Designing a minibinder against N-glycosidase YbiA

The target was N-glycosidase YbiA from Burkholderiaceae, or possibly one domain of it.

Target sequence: MHRIGNFTAFFGADDAFSNWHRCRFEYRGQQFTSVEQFMMFAKAKLFDDEASATAVLSTNDPRDQKALGRKVTGFDATLWEARRESIVFVGCREKFGQNPGLRSVLLASAPTVLVEASPWDRIWGVGLRERDPLIADPSKWRGLNLLGTTLMRVRDALA

Starting binder: NMPANEKHNKVFDLLFKKITGVDFDDEADSGSLDNLVFFAKMDGVDISEAELKRILEALYDIISDLVEKNPDISLKEAYKETDKRLKEQ

Modelled complex:
Amino acid sequence: MHRIGNFTAFFGADDAFSNWHRCRFEYRGQQFTSVEQFMMFAKAKLFDDEASATAVLSTNDPRDQKALGRKVTGFDATLWEARRESIVFVGCREKFGQNPGLRSVLLASAPTVLVEASPWDRIWGVGLRERDPLIADPSKWRGLNLLGTTLMRVRDALA
Amino acid sequence: NMPANEKHNKVFDLLFKKITGVDFDDEADSGSLDNLVFFAKMDGVDISEAELKRILEALYDIISDLVEKNPDISLKEAYKETDKRLKEQ
């Protein structure tokens, strides 16, 4: 991660804030090894694709989990767009809430604005590289930063 | 004239489509460029991983440079100049 003024930018699976970061957490009796796994499992359940839901749980590799989520049957983009933020909020809340080391990293980021500096993602990230000075200017962001927003909501909930 | 960030995204999408034949998926959080390329190939992009990485990095760099140095550049000129510079690599 990299600090620019009042902003903390992060990118990549090695970063604790990434949905691709390997961890352990439980939700309603089911174990998860990343927020990506939780998100793809919840997506499969949202669209009643039980085969994909089972398959997502059978691998710990976020790349395989995302590949499975891209093939979920019955997919409806409008419904996904309406649910994806709350799904990721729940996953991140459990990840950071159940792992004291990760919780400490998240709380220590306050009061900075968290920014996913994913250079080619315009939904969860800002479409900018981690060290781009434009990170400090939200009017120039190329994406919505839904992950940064979600993480700041989780940070507030766990404070 | 549209904002530079919007112009960047439109030129990127148009050239990505021209080069690969596939629409760019902007919900592209994949943890790394390697993973992004993997998913693009799942979508039917018939370009080697190494060349696709080069194209993605080049599109980012060239379009960013053009719209940051000339915020008033037209969409058409940014597209044309990006395409030209990409071919010169």
């Amino acid at each position: 991660m990299h600090r620019i003024g009042n902003f903390t930018a992060f990118f990549g699976a090695d970063d604790a804030f990434s949905n691709w970061h390997r961890c352990r957490f439980e939700y309603r009796g089911q174990q998860f090894t990343s927020v990506e796994q939780f998100m793809m499992f919840a997506k499969a359940k949202l669209f009643d694709d039980e085969a994909s839901a089972t398959a997502v749980l059978s691998t710990n590799d976020p790349r395989d989990q995302k590949a499975l989520g891209r093939k979920v049957t019955g997919f409806d983009a409008t419904l996904w767009e309406a649910r994806r933020e709350s799904i990721v909020f729940v996953g991140c809340r459990e990840k950071f809430g159940q792992n004291p080391g990760l919780r400490s990293v998240l709380l220590a980021s306050a009061p900075t604005v968290l920014v996913e500096a994913s250079p080619w993602d315009r939904i969860w990230g800002v479409g900018l590289r981690e060290r781009d000075p434009l990170i400090a200017d939200p009017s120039k962001w190329r994406g919505l930063n839904l992950l940064g927003t979600t993480l700041m909501r989780v940070r507030d909930a766990l404070a | 004239n549209m904002p530079a960030n919007e112009k960047h995204n439109k030129v990127f999408d148009l050239l990505f489509k021209k080069i690969t034949g596939v629409d760019f998926d902007d919900e592209a959080d994949s943890g790394s460029l390697d993973n992004l390329v993997f998913f693009a190939k799942m979508d039917g992009v018939d370009i080697s991983e190494a060349e696709l990485k080069r194209i993605l990095e080049a599109l980012y760099d060239i379009i960013s440079d053009l719209v940051e140095k000339n915020p008033d550049i037209s969409l058409k000129e940014a597209y044309k100049e990006t395409d030209k510079r990409l071919k010169e690599q």

All structures and binding outcomes here are computer predictions, not measurements.

The first mutant changed the binder's S to T at position 32 and L to I at position 56, and the modelled interface improved. Loop residue 32 only grazed the target in either form. In the third helix, I56 still packed against the target's W120 but lacked the leucine's backbone hydrogen bond to it. The binder's A28 gained contact with that tryptophan, while F12 and F24 lost theirs. The packing around it may have settled more favorably, but neither edit could be credited alone. Both went into the template, the design on which further edits were made.

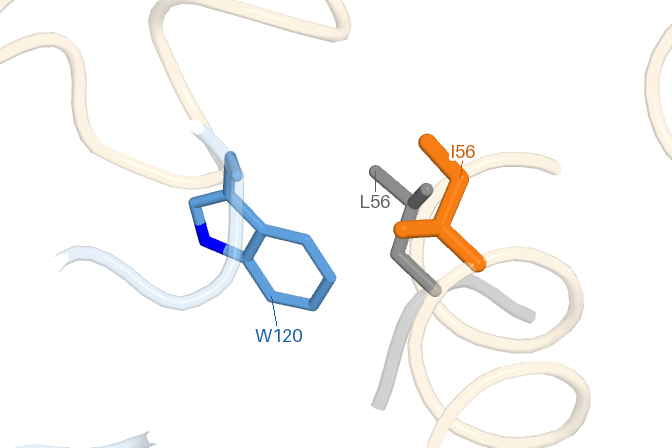
L to I at position 56 beside W120, with the old side chain gray, the new one orange and target residues blue. Here and below, any dashes link polar atoms that lie close in one sampled model; some don't hold up in repeat predictions, and the text doesn't count them.

With G to H at position 31, predicted binding was reduced. The glycine, in the binder's loop, had hardly met the target, whereas histidine packed against the target's W20 and K66. These added contacts did not explain the decline. Glycine allows backbone angles that other residues find costly, and the loop may have needed that freedom.

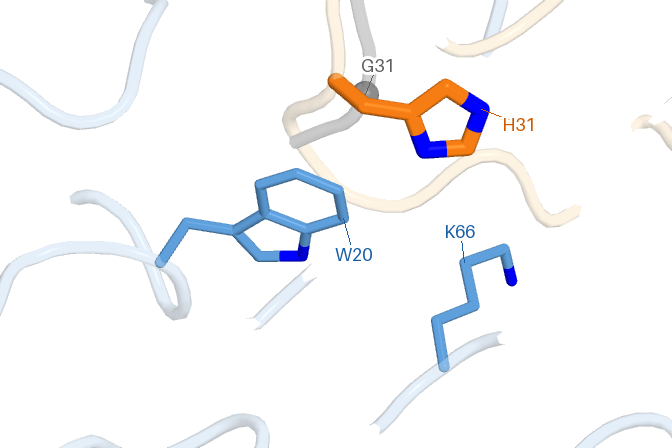
G to H at position 31, with the target's W20 and K66.

Combining F to Y at position 24 with L to D at position 36 was expected to hurt. In the loop, Y24 kept the packing on the target's R122 and added a hydrogen bond to the backbone of W120. In the second helix, D36 lost the leucine's contact with W120. Putting a charge in place of a greasy side chain beside an aromatic ring was a plausible cause, though the edits were not separated.

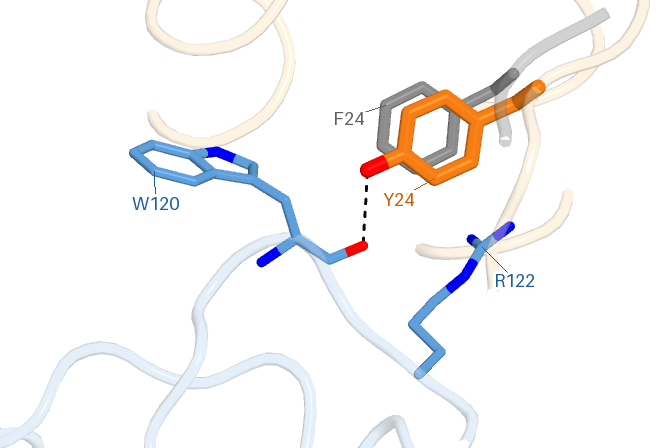
F to Y at position 24, with the target's W120 and R122.

After F to Y at position 39, the modelled interface deteriorated sharply. From the second helix, the phenylalanine had lain against the target's R63, K66, A67 and R70, where long basic side chains offer hydrocarbon stems to pack on. Tyrosine held only R70, and the binder's D29 lost its hydrogen bond to the target's W124. The site apparently had no good place for an extra hydroxyl.

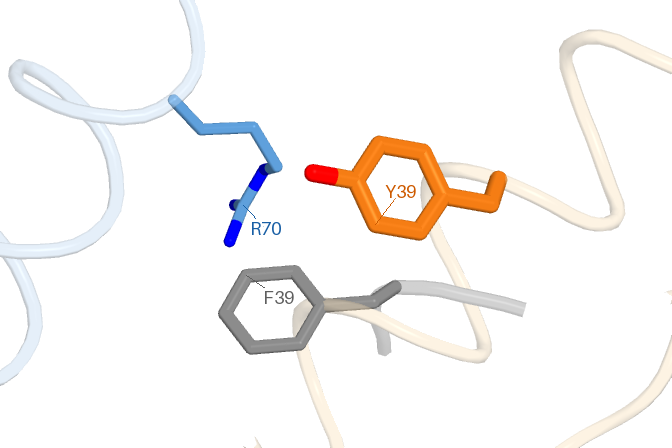
F to Y at position 39 beside the target's R70, with the old binder laid onto the new pose.

The mutant with A to E at position 28 was predicted to bind worse. This loop alanine had nestled against the target's W120 and D121, hydrogen bonding to D121 through its backbone. Glutamate made only glancing contact, and the binder's neighboring D29 lost its salt bridge to the target's K66. A long acid probably suited neither the tight space nor the nearby aspartate.

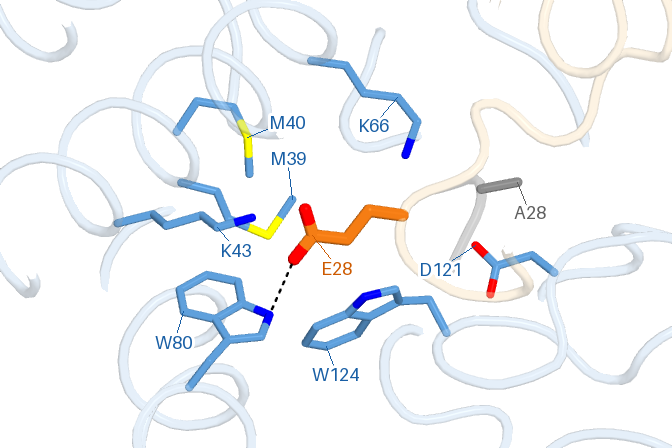
A to E at position 28, among target residues including K66, D121 and W124.

Predicted binding fell steeply with F to W at position 24 and D to T at position 29. The larger ring at 24 traded the target's R122 for W120. In the loop, D29 had formed a salt bridge with the target's K66 and hydrogen bonds with D121 and W124. Threonine lost these, touching W20 and bonding to E36 instead. The binder's S30 also let go of the target's S18 and E116, so the disruption spread beyond the two edits.

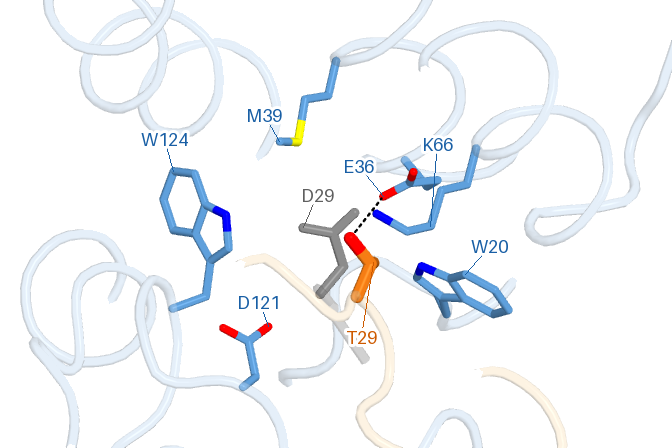
D to T at position 29, among target residues including W20, E36, K66 and W124.

Changing M to E at position 42 improved predicted binding. Methionine, in the second helix, had rested on the target's A67 and K71, and glutamate replaced that packing with a salt bridge to K71. An acid likely suited this positively charged stretch of the target better than a hydrophobic side chain did. E42 joined T32 and I56 in the template.

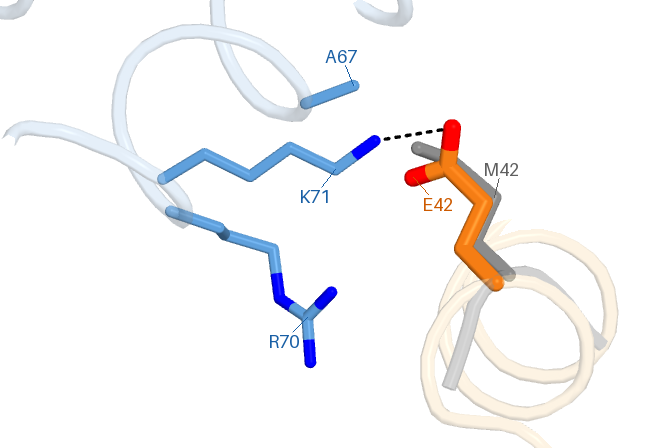
M to E at position 42, with the target's A67, R70 and K71.

Together, N to D at position 35 and Y to L at position 60 left predicted binding essentially unchanged. In the second helix, D35 stayed against the target's W20 and formed a salt bridge with R63. In the third, L60 still packed on the target's W120 and R129, but gave up the tyrosine's contact with P119 and its hydrogen bond to the R129 backbone. A gain may have offset a loss, or both edits may have been neutral. Neither was kept.

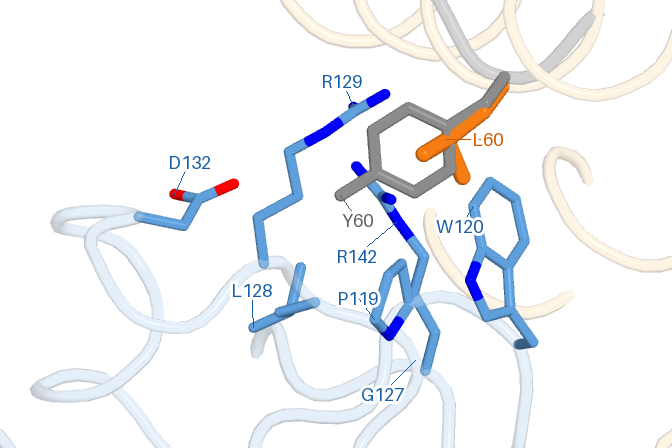
Y to L at position 60, among target residues including P119, W120 and R129.

The edit F to K at position 38 made little difference to the modelled interface, and the template stayed as it was. The phenylalanine, in the second helix, had packed on the target's R63, while lysine found no lasting partner. That ring therefore seemed dispensable. The binder's E42 also lost its salt bridge to the target's K71 as the binder's D26 gained one to the target's R122, a caution against resting too much on any single ion pair.

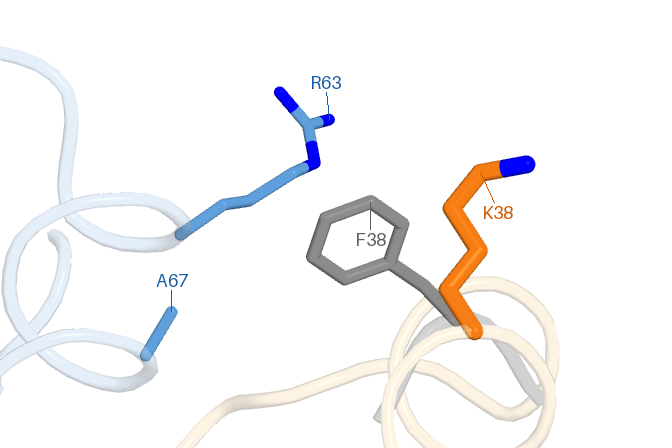
F to K at position 38, with the target's R63 and A67.

Shortening E to D at position 27 reduced predicted binding. The glutamate had reached from the loop to form a salt bridge with the target's R84, hydrogen bond to W80 and W124, and pack on I123. Aspartate kept the W124 hydrogen bond and a backbone bond to K66, but lost R84, W80 and I123 and sat near the like charge of D121. With the charge preserved, the missing length was the likely problem.

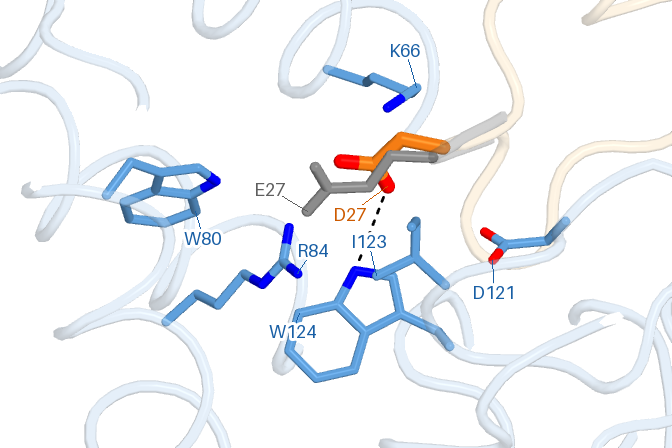
E to D at position 27, among target residues including W80, R84, D121 and W124.

Lengthening D to E at position 25 had no clear effect on predicted binding. This loop residue kept its salt bridge to the target's R70 and added one to K66. The extra pairing brought no evident benefit, perhaps because a longer, more flexible side chain costs more to hold still. The template retained D25.

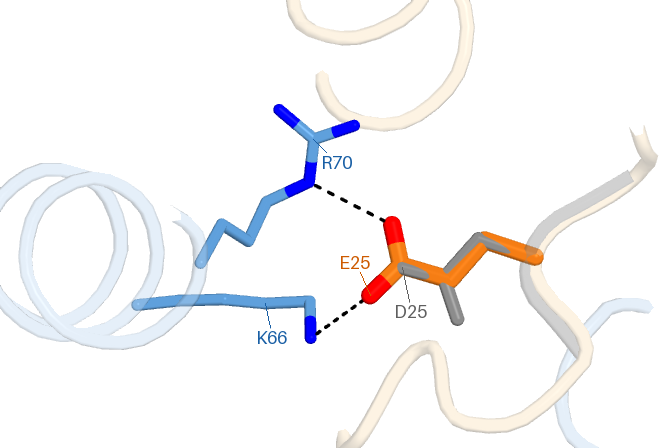
D to E at position 25, with the target's K66 and R70.

A mutant carrying F to Y at position 24 and E to W at position 27 was predicted to bind far worse. Y24 again packed on the target's R122 and bonded to the W120 backbone. W27, bulky and uncharged, lost the glutamate's links to the target's W80, R84 and W124, and the binder's D25 and D26 came away from the target's R70 and R122, respectively. The earlier aspartate result cast suspicion on position 27, although the tyrosine could have contributed.

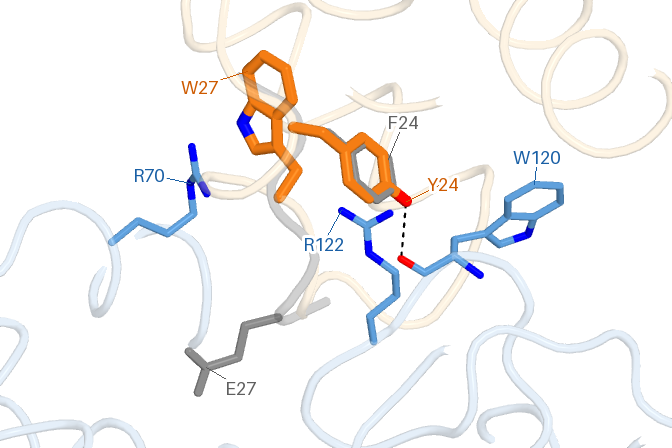
E to W at position 27 and F to Y at position 24 near the target's R70, W120 and R122, with the old binder laid onto the new pose.

Pairing D to T at position 29 with D to Q at position 61 made the modelled interface deteriorate badly. T29 touched only the target's N19, abandoning K66, D121 and W124. In the third helix, neutral Q61 lost the aspartate's salt bridge to the target's R129, and the binder's H8 also parted from the target's R142. Each edit removed an acid from a basic partner, so either could have mattered.

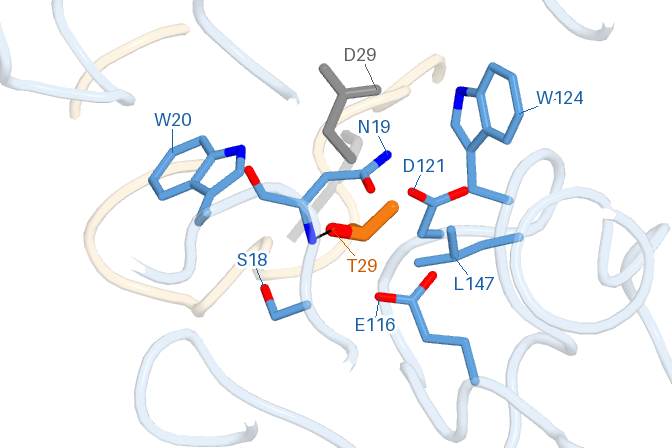
D to T at position 29, among target residues including N19, D121 and W124.

On its own, F to M at position 24 was expected to hurt. Methionine packed on the target's W120 in place of R122, and further along the loop the binder's A28 and D29 lost packing on the target's D121 and K66, respectively. A flat ring may have supported the arginine, and with it the loop's shape, better than a flexible chain could.

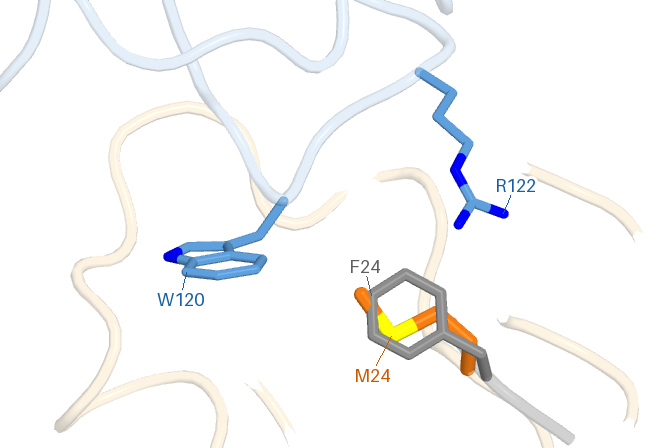
F to M at position 24, with the target's W120 and R122.

Predicted binding was greatly reduced by N to Y at position 5. From the first helix, the asparagine had hydrogen bonded to the backbone of the target's W141 and packed on W141 and R142. Tyrosine lost all of this and lay against the target's L144. A short amide can meet a backbone at close range, and the large ring probably could not fit the same spot.

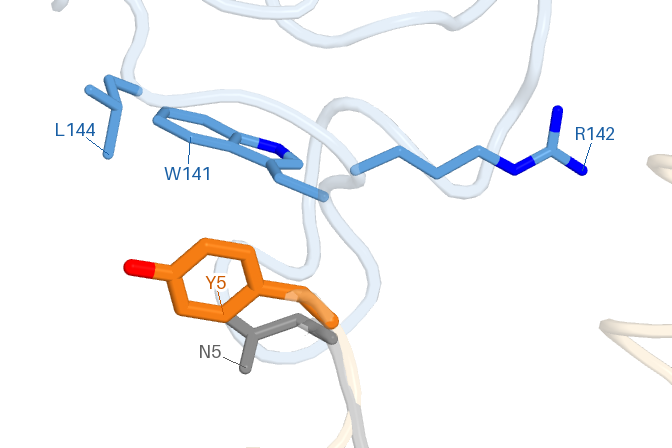
N to Y at position 5 near the target's W141, R142 and L144, with the old binder laid onto the new pose.

With H to F at position 8 and E to K at position 68, the modelled interface held about level. In the first helix, F8 kept the histidine's packing on the target's R142 without its hydrogen bond. In the third, K68 lost the glutamate's salt bridge to R142 but also escaped the like charge of the target's D132. Those polar links to R142 appeared expendable, at least in this combination. The edits were not carried forward.

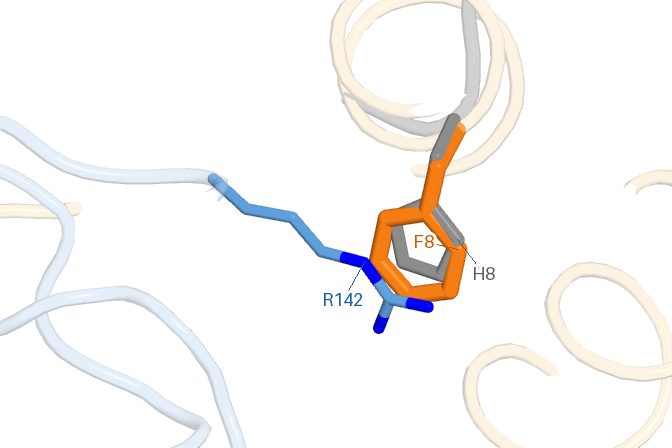
H to F at position 8, with the target's R142.

The combination of E to Q at position 27 and D to L at position 29 was predicted to bind much worse. Q27 only brushed the target and had no salt bridge to R84. L29 packed on the target's M39 and W124 but lost the pairing with K66, and between them the binder's A28 released the target's D121. Neutralizing both acids seemed to unseat the loop, though their separate shares were unknown.

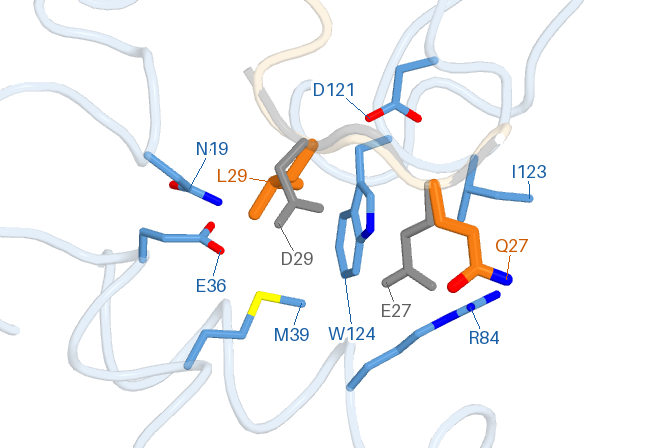
D to L at position 29 and E to Q at position 27, among target residues including M39, R84, D121 and W124.

When F became I at position 24, the modelled interface deteriorated. Isoleucine made no persistent contact where the ring had packed on the target's R122, and the binder's D29 lost its salt bridge to the target's K66. As with methionine, being hydrophobic was evidently not enough.

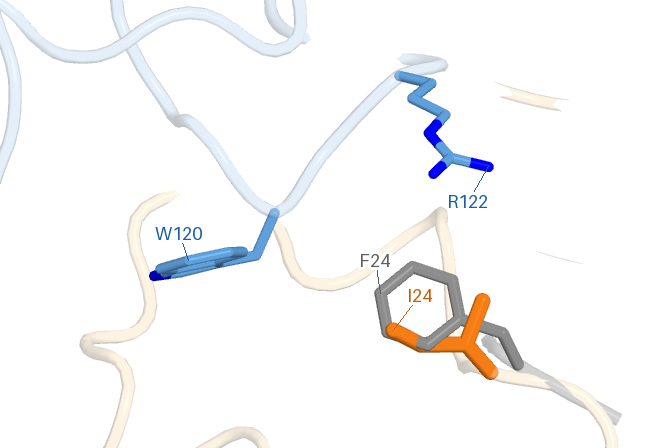
F to I at position 24, with the target's W120 and R122.

The best design overall carried S to T at position 32, M to E at position 42 and L to I at position 56. It was predicted to bind far better than the starting binder, with a confidently modelled interface.

Final binder: NMPANEKHNKVFDLLFKKITGVDFDDEADSGTLDNLVFFAKEDGVDISEAELKRIIEALYDIISDLVEKNPDISLKEAYKETDKRLKEQ

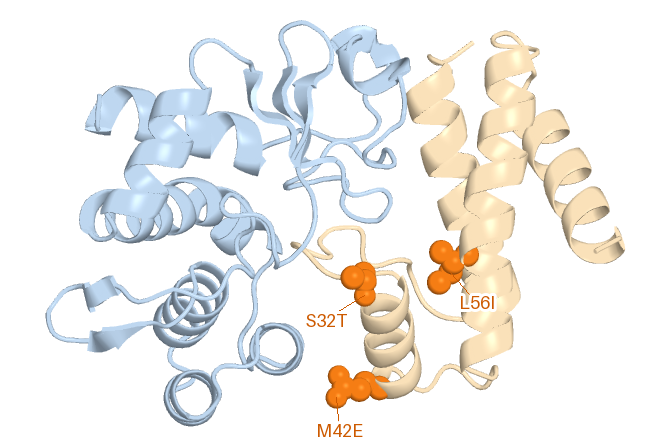
The final complex, with the target pale blue, the binder pale orange and the side chains that differ from the start as orange spheres.

For this target, the predictions favored a closely fitted, acidic loop across binder positions 24 to 31. They favored phenylalanine at 24 against the target's R122, a glutamate at 27 long enough to reach its R84 and W80, a small alanine at 28 and glycine at 31. Aspartate at 29, paired with the target's K66, also looked important, although it was only ever replaced alongside another edit.

On the binder's helices, the predictions favored a compact asparagine at 5 against the target's W141 backbone, phenylalanine at 39 across its R63 to R70 stretch, and glutamate at 42 near its K71. Hydrophobic side chains at 36 and 56 against the target's W120, and aspartate at 61 facing its R129, were supported less directly. Binder positions 25 and 38 tolerated the changes tried, as did the pairs 35 with 60 and 8 with 68. The changes to avoid, by these predictions, were added bulk at 5, 28 or 31, a hydroxyl at 39, loss of the ring at 24, and shortening the acid at 27 or neutralizing those at 27 and 29.